Student: Which surface of the target, a protein with an H-NS-like DNA-binding domain, does this antibody Fv cover?

Target: MSQFDVKNLSADELKKLVNDAEQALRERSKQRVMELRREAEALANELNTSVADIFGLEKGSKQAGKKLPAKYMNPANPSQTWSGRGKRPNWLVDELNKGKKLEDFRI

Starting design: VH: EVQLVQSGAEVKKPGESLKISCKGSGYSFAKYLIGWVRQMPGKGLEWMGIIFPLNSIIRYSPSFQGQVTISADKSISTAYLQWSSLKASDTAMYYCARLKYIGEVYASDIWGQGTMVTVSS VL: DIQMTQSPSTLSASVGDRVTITCRASQSIEKDLAWYQQRPGKAPKLLIYKASILASGVPSRFSGSGSGTEFTLTISSLQPDDFATYYCQHFRFAGLRATFGQGTKVEIK

A model of the two together, with the target as the first chain:
Amino acid sequence: MSQFDVKNLSADELKKLVNDAEQALRERSKQRVMELRREAEALANELNTSVADIFGLEKGSKQAGKKLPAKYMNPANPSQTWSGRGKRPNWLVDELNKGKKLEDFRI
Amino acid sequence: EVQLVQSGAEVKKPGESLKISCKGSGYSFAKYLIGWVRQMPGKGLEWMGIIFPLNSIIRYSPSFQGQVTISADKSISTAYLQWSSLKASDTAMYYCARLKYIGEVYASDIWGQGTMVTVSS
Amino acid sequence: DIQMTQSPSTLSASVGDRVTITCRASQSIEKDLAWYQQRPGKAPKLLIYKASILASGVPSRFSGSGSGTEFTLTISSLQPDDFATYYCQHFRFAGLRATFGQGTKVEIK
């Protein structure tokens, strides 16, 4: 049985229904985008590169996954590495904020 | 069952090449470090080197740097130890071991059964 | 590099004896020490990690202690299966490198 009879709703009730449905769709899209972002970041970290390099979004990048040798590694998750060049990865920033020292991760 | 199964015993002559294998099963092979250990006849354990199969990070002990090659093929859950030219002094038992990070330290919690390599004229 | 020195190199004992094996590091390794047992003709087996924590399935007659540079492995009442060689090991994360002690062989008296 339908819980809503759209023909019997007032104009205000119809506007609310449409707005609520649009908000739900936006929230589903946000969740899916966040999932895809996490997957892309995991892959970039696995390949020791950036998301931008994987997708070819930076000027001059002609090859996905240009690797630099890792100098740092998370002992609790060895797939999390850093070359020591460029921006510090989020996993390292998180560990440093917990009071660990950079040299604790040097391999 | 979590296990590491090594390739069978080898009898070789000096100057020959050799590649021995260590196959992991029952766990996510590529996510753990694998170390190689030599034990010469009647002697103790010697650390040779280590590999992280997921991204091929490799570190050798100084006395083994340039003497052997460590590699892995994560698609078949296998690590390798390789010589380009064997010497009689390479006669030994060779073990692979999985390193696990537990209690904020690494320890070798799973060991292969060993591969005996005999190099003689 | 960190050197690991075990004593004694060989020890004769009888079933039921209390056995103590010592491992000394050339510099402080905090509690980053493991103990392994190797029975004749067998692969090594992890006994203890982090100096004092028993690995899964290891009998309670085994215990470890120490921190810094001095560590001990104790077998409270030696059993027939305990006649083996025991190794201490430090794993240094910087360089992903391990060092074993030279081993202690426990023989039947």
């Amino acid at each position: 049985m339908s819980q809503f009879d759209v023909k019997n709703l007032s104009a205000d009730e119809l506007k609310k229904l449409v707005n609520d449905a649009e908000q739900a769709l936006r929230e589903r899209s946000k969740q899916r985008v966040m999932e895809l972002r996490r997957e892309a970041e995991a892959l970039a970290n696995e390949l020791n590169t950036s998301v931008a390099d994987i997708f070819g979004l930076e000027k001059g990048s002609k090859q996905a996954g240009k690797k630099l040798p890792a100098k740092y590694m998370n002992p609790a998750n060895p797939s999390q590495t850093w070359s020591g060049r460029g921006k510090r990865p989020n996993w390292l920033v998180d560990e440093l904020n917990k009071g660990k020292k950079l040299e604790d991760f040097r391999i | 069952e979590v296990q590491l199964v090594q390739s069978g015993a080898e009898v070789k002559k000096p100057g020959e090449s050799l590649k021995i294998s260590c196959k992991g099963s029952g766990y996510s092979f590529a996510k753990y470090l694998i170390g190689w250990v030599r034990q010469m006849p009647g002697k103790g354990l010697e650390w040779m080197g280590i590999i992280f199969p997921l991204n091929s990070i490799i570190r050798y002990s100084p006395s083994f740097q340039g003497q052997v090659t460590i590699s892995a093929d994560k698609s078949i859950s296998t690590a390798y130890l390789q010589w380009s030219s064997l010497k009689a002094s390479d006669t030994a038992m060779y073990y692979c071991a999985r390193l696990k990070y537990i209690g904020e330290v690494y320890a070798s919690d799973i060991w292969g059964q060993g591969t005996m390599v005999t190099v003689s004229s | 590099d960190i050197q690991m020195t075990q004593s004694p190199s060989t020890l004769s004992a009888s079933v039921g004896d209390r056995v103590t094996i010592t491992c000394r590091a050339s510099q402080s390794i905090e509690k980053d020490l493991a103990w392994y047992q190797q029975r004749p003709g067998k692969a090594p087996k992890l006994l203890i990690y982090k100096a004092s924590i028993l690995a899964s399935g290891v009998p309670s007659r085994f215990s470890g202690s120490g921190s810094g540079t001095e560590f001990t492995l104790t077998i409270s009442s030696l059993q027939p299966d305990d006649f083996a060689t025991y190794y201490c090991q430090h794993f240094r994360f910087a360089g992903l490198r391990a060092t074993f002690g030279q081993g202690t062989k426990v023989e039947i008296k």

Tutor: Mainly the loop from M73 to S79, plus the C-terminal residues D104 to I107. Binder residues carry H: or L:, numbered sequentially along each chain; target residues have no prefix. Every structure and outcome here is computed, not measured.

Student: What does H:L54Y/H:I57T/L:L96V do?

Tutor: It is predicted to impair binding severely. In CDR-H2, H:L54 rests on S79 and H:I57 on I107, while L:L96 in CDR-L3 meets M73 and I107. The variant has no reliable pose, so its contacts are unknown. Shrinking both partners of I107 may cost hydrophobic packing, but no replacement is isolated.

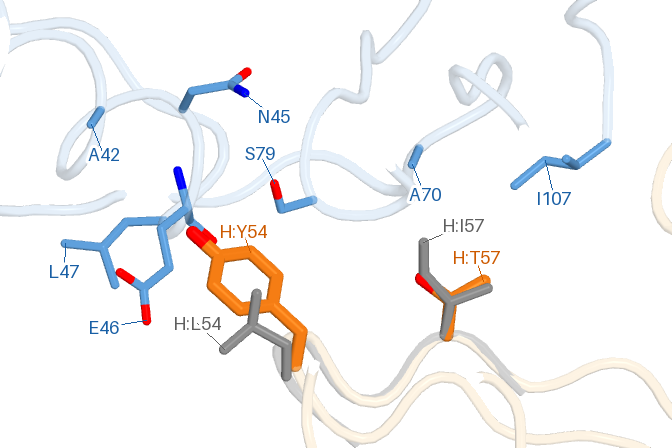
H:L54Y/H:I57T overlaid on the earlier pose near S79 and I107, with old side chains gray, new ones orange and target residues blue. Here and below, any dashes link polar atoms that lie close in one sampled model; the text counts only contacts that most of the models share.

Student: And L:F93Q, in CDR-L3?

Tutor: It outperforms the start in silico and becomes the running best. Phenylalanine lies against M73, P75 and D104 through I107. Glutamine keeps P75 and F105 and hydrogen-bonds to the backbone of M73 and F105. Satisfying those polar groups plausibly outweighs the lost packing, which includes H:L54 leaving S79.

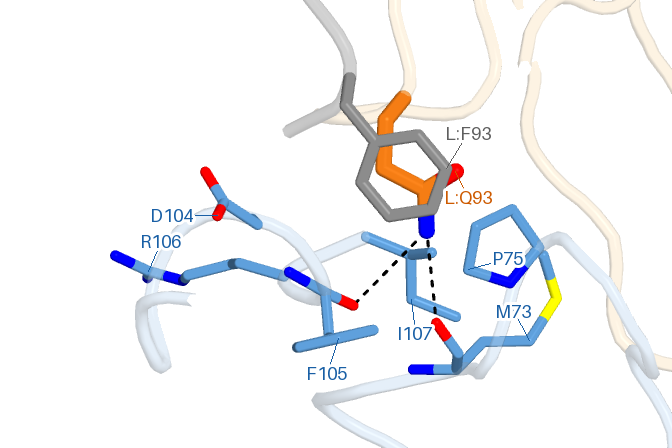
L:F93Q beside M73, P75 and F105.

Student: What about H:F29L, in CDR-H1?

Tutor: Predicted binding is unchanged, so it is dropped. Neither side chain holds a steady target contact. Elsewhere H:L33 reaches P78 and L:A94 forms a backbone hydrogen bond with R106, without evident benefit.

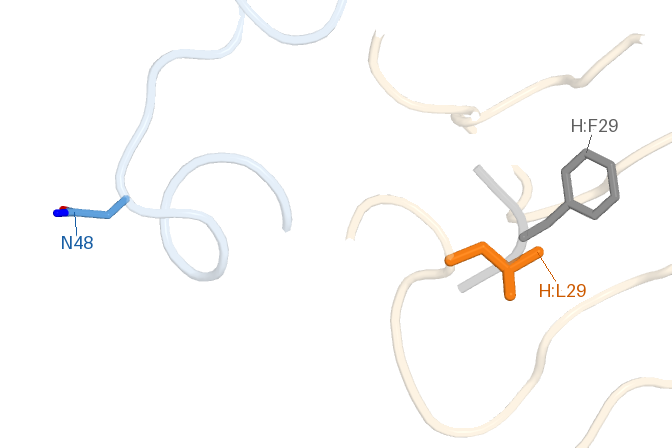
H:F29L near N48.

Student: How does H:L33F/H:Y101W fare?

Tutor: This is a predicted gain, and both replacements join the running best. In CDR-H1, H:L33 has no stable contact, whereas phenylalanine reaches M73 and P78. In CDR-H3, tryptophan covers P75 and A76 as tyrosine does, and H:I57 also picks up M73. Aromatic faces suit proline and methionine, though the credit cannot be divided.

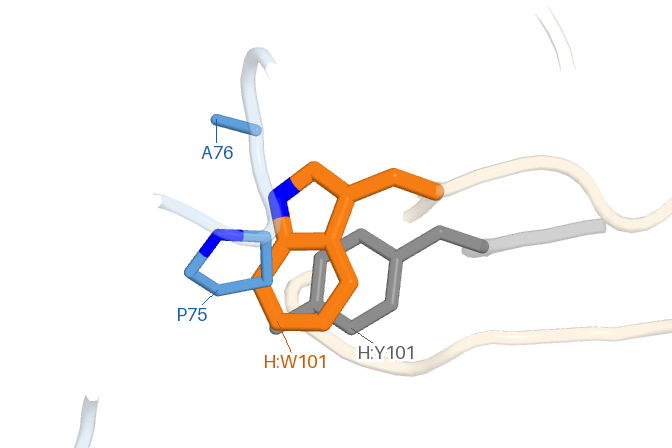
H:Y101W against P75 and A76.

Student: Does L:R97T matter?

Tutor: It comes out level in silico and is not kept. Neither residue engages the target from this CDR-L3 position. New contacts of H:S28 with N48 and H:K31 with N45 bring no apparent advantage.

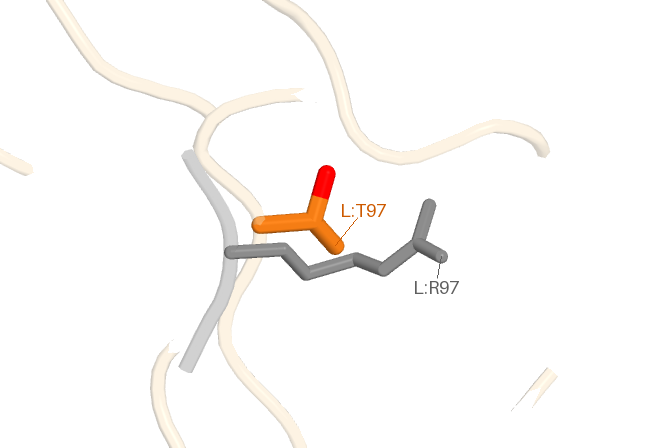
L:R97T, with no target residue close enough to draw.

Student: What happens with H:L54E/L:Q93F?

Tutor: Binding is about equally likely, by the model, so the running best stands. H:54 trades packing on T49 for a hydrogen bond to S79. L:93 gives up its two hydrogen bonds and packs against M73, P75 and I107. The pose shifts, H:R59 switches from the backbone of A70 to that of I107, and L:G95 bonds to the R106 backbone. These exchanges may cancel.

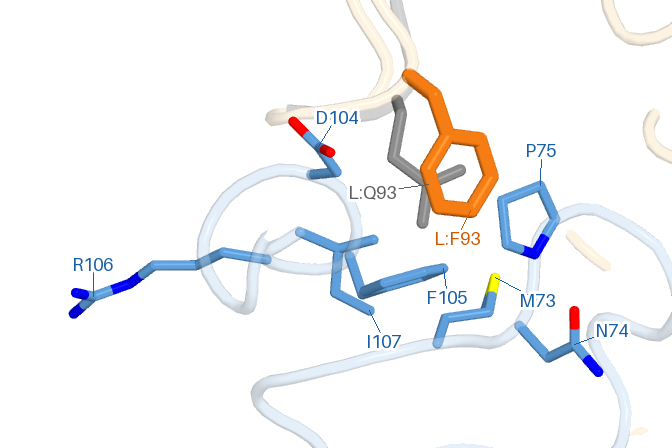
L:Q93F among M73, P75, F105 and I107.

Student: And L:G95W?

Tutor: It underperforms in silico and is discarded. This CDR-L3 glycine only grazes I107, tryptophan finds no lasting contact, and L:Q93 loses its bond to M73. The loop may need glycine's flexibility or small size.

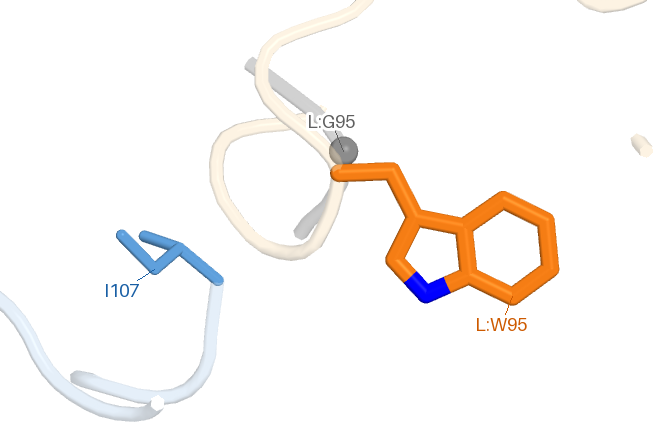
L:G95W near I107.

Student: What comes of H:F33L/H:F52L/L:A94D?

Tutor: A large predicted loss, with no dependable pose. The replacements remove the ring of H:F33 from M73 and P78 and that of H:F52, in CDR-H2, from P78 and S79. They also put a charge where L:A94 brushes R106 and I107. Losing both rings around P78 is a plausible cause, but aspartate could contribute.

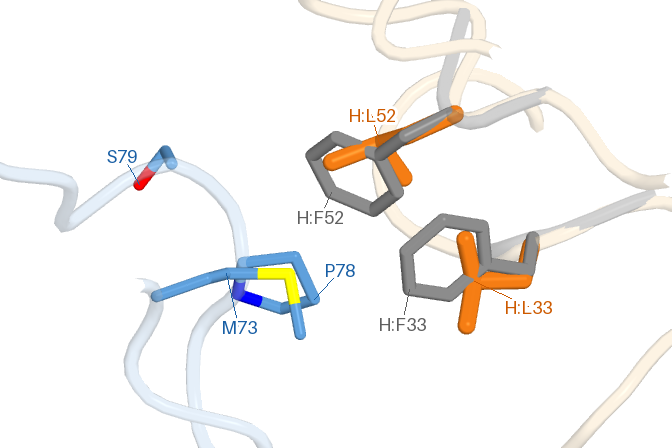
H:F52L/H:F33L overlaid on the earlier pose around M73, P78 and S79.

Student: How about H:N55L/L:Q93F?

Tutor: There is no clear predicted change, and neither is adopted. In CDR-H2, H:N55 hydrogen-bonds to the P78 backbone, while leucine leans on S79. L:F93 again exchanges hydrogen bonds for packing on M73, P75 and I107. The pose shifts and H:I57 leaves M73, but new backbone bonds from H:R59 to I107 and L:G95 to R106 may compensate.

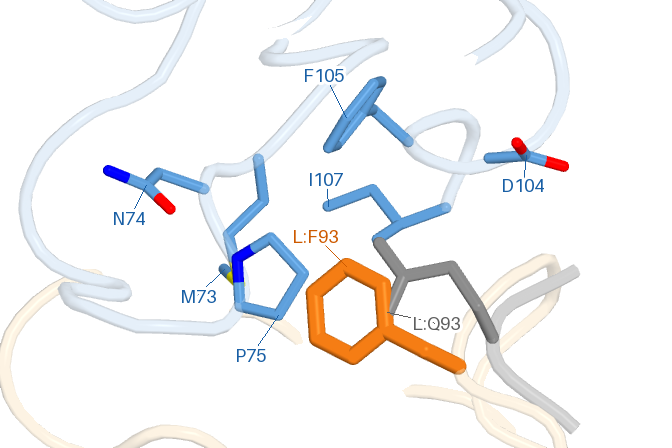
L:Q93F near M73, P75 and I107, with the old binder overlaid on the new pose.

Student: What does H:A30G/H:F52S/H:Y106R give?

Tutor: It is far less likely to bind, by the model, which settles on no convincing pose. H:A30 in CDR-H1 touches N48, H:F52 covers P78 and S79, and H:Y106 in CDR-H3 both packs against P75 and bonds to its backbone. Serine and arginine probably suit those prolines poorly, though this step cannot single out one replacement.

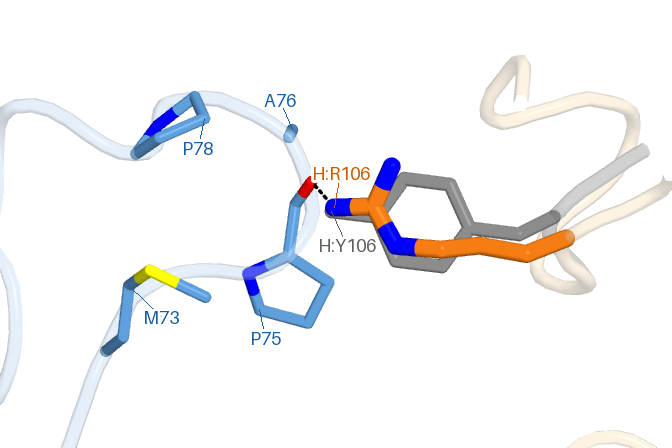
H:Y106R near M73, P75, A76 and P78.

Student: And H:S56N/L:D32T?

Tutor: The prediction hardly moves, so both are left behind. These CDR-H2 and CDR-L1 positions stay clear of the target before and after, and L:Q93 merely adds contact with I107.

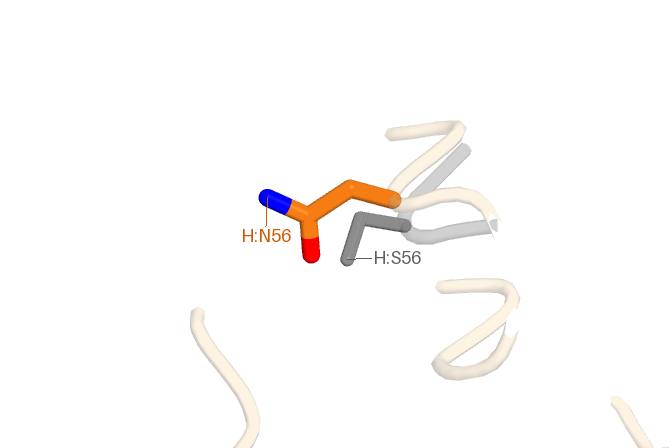
H:S56N, with no target residue within drawing range.

Student: What does H:N55L do alone?

Tutor: It is predicted to impair binding and is set aside. Contact with S79 replaces the bond to P78, while H:I57 loses M73 and H:R59 loses A70 and I107. Since it breaks even alongside L:Q93F, phenylalanine seems to help in this background.

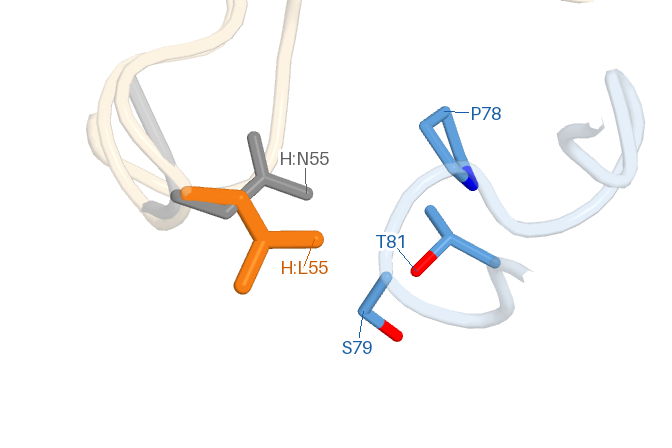
H:N55L near P78, S79 and T81, with the old binder overlaid on the new pose.

Student: What about H:Y106W/L:G95F/L:L96I?

Tutor: It underperforms badly in silico. Tryptophan packs against M73 and P75 but loses tyrosine's bond to the P75 backbone. L:F95 still only skims I107, and L:I96 keeps M73 and I107. The missing bond and another bulky residue at L:95 are both suspects.

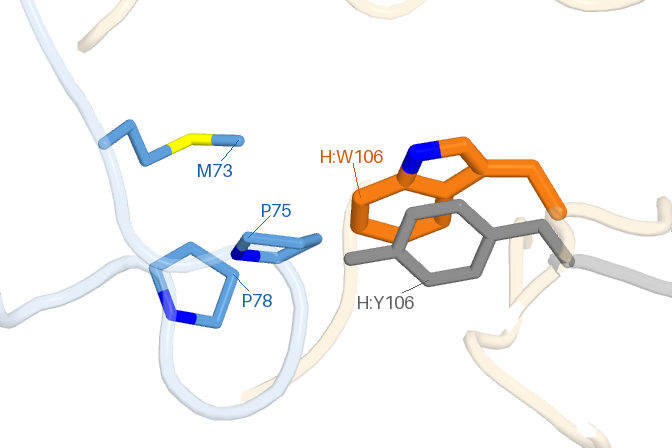
H:Y106W beside M73, P75 and P78.

Student: And H:N55T/H:I57Y?

Tutor: That is a predicted loss, leaving the running best in place. Threonine touches S79 instead of bonding to P78, tyrosine keeps I107 but not M73, and H:R59 loses A70 and I107. This resembles H:N55L alone. A new salt bridge from H:E104 to K100 apparently does not make up the difference.

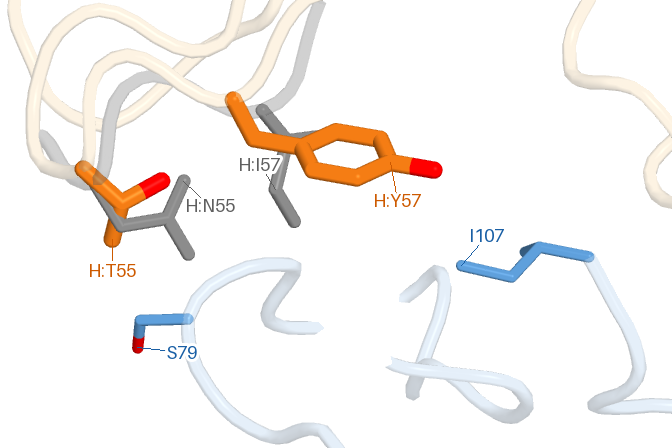
H:I57Y/H:N55T near S79 and I107, with the old binder overlaid on the new pose.

Student: How does H:N55L/L:Q93F/L:A94R fare?

Tutor: It is predicted to improve binding, and all three are carried forward. H:L55 again trades the P78 bond for S79. L:F93 gives up glutamine's bonds and spreads over M73, P75, F105, R106 and I107. L:R94 lies along R106, which alanine scarcely reaches. H:L54 regains S79 and framework H:K74 forms a salt bridge with D53, although H:I57 and H:R59 lose contacts.

The other two replacements together only break even, so L:A94R appears decisive in this background. Neighboring positive charges ought to repel, but arginines can stack, and the wider packing may outweigh that cost.

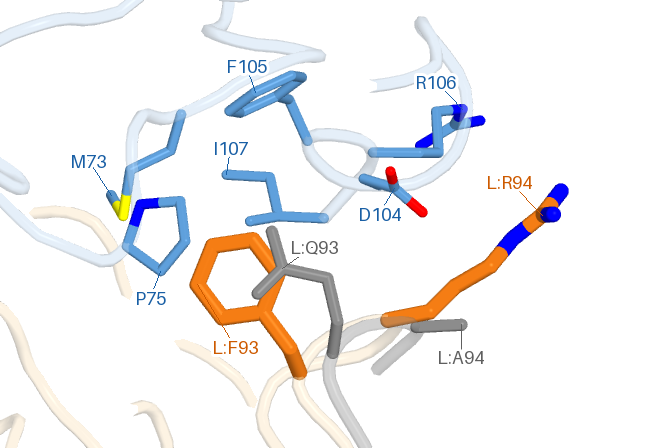
L:Q93F/L:A94R against M73, P75, F105, R106 and I107.

Student: Which design is best overall?

Tutor: That one, which differs from the start by H:L33F/H:N55L/H:Y101W/L:A94R. It far outperforms the start in silico, though its modelled interface is only moderately certain.

Final design: VH: EVQLVQSGAEVKKPGESLKISCKGSGYSFAKYFIGWVRQMPGKGLEWMGIIFPLLSIIRYSPSFQGQVTISADKSISTAYLQWSSLKASDTAMYYCARLKWIGEVYASDIWGQGTMVTVSS VL: DIQMTQSPSTLSASVGDRVTITCRASQSIEKDLAWYQQRPGKAPKLLIYKASILASGVPSRFSGSGSGTEFTLTISSLQPDDFATYYCQHFRFRGLRATFGQGTKVEIK

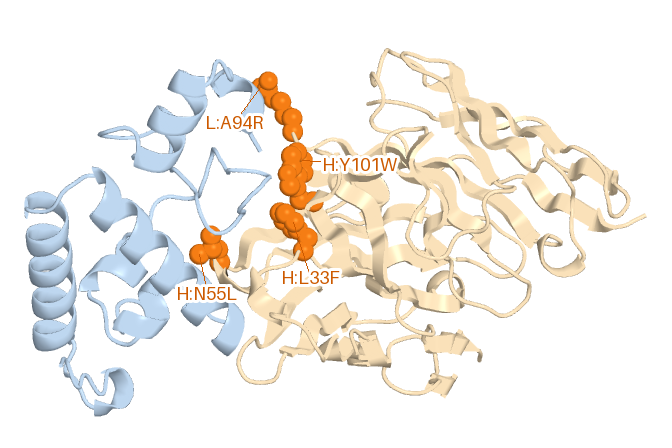
The final complex, with target pale blue, binder pale orange and side chains differing from the start as orange spheres.

Student: So what does this target want?

Tutor: The predictions favor aromatic cover for its proline-bearing loop: H:F33 and H:F52 at P78, H:W101 at P75 and A76, and H:Y106 with its bond to the P75 backbone. At the C-terminus they favor hydrophobic L:L96 on I107 and L:R94 along R106. L:93 and H:55 seem coupled: glutamine with asparagine offers backbone hydrogen bonds, while phenylalanine with leucine comes out ahead once L:R94 is present.

They discourage bulk at L:95 and replacing H:N55 without compensation. Changing H:F52, H:Y106 or L:L96 also looks risky, although that evidence comes only from combined replacements.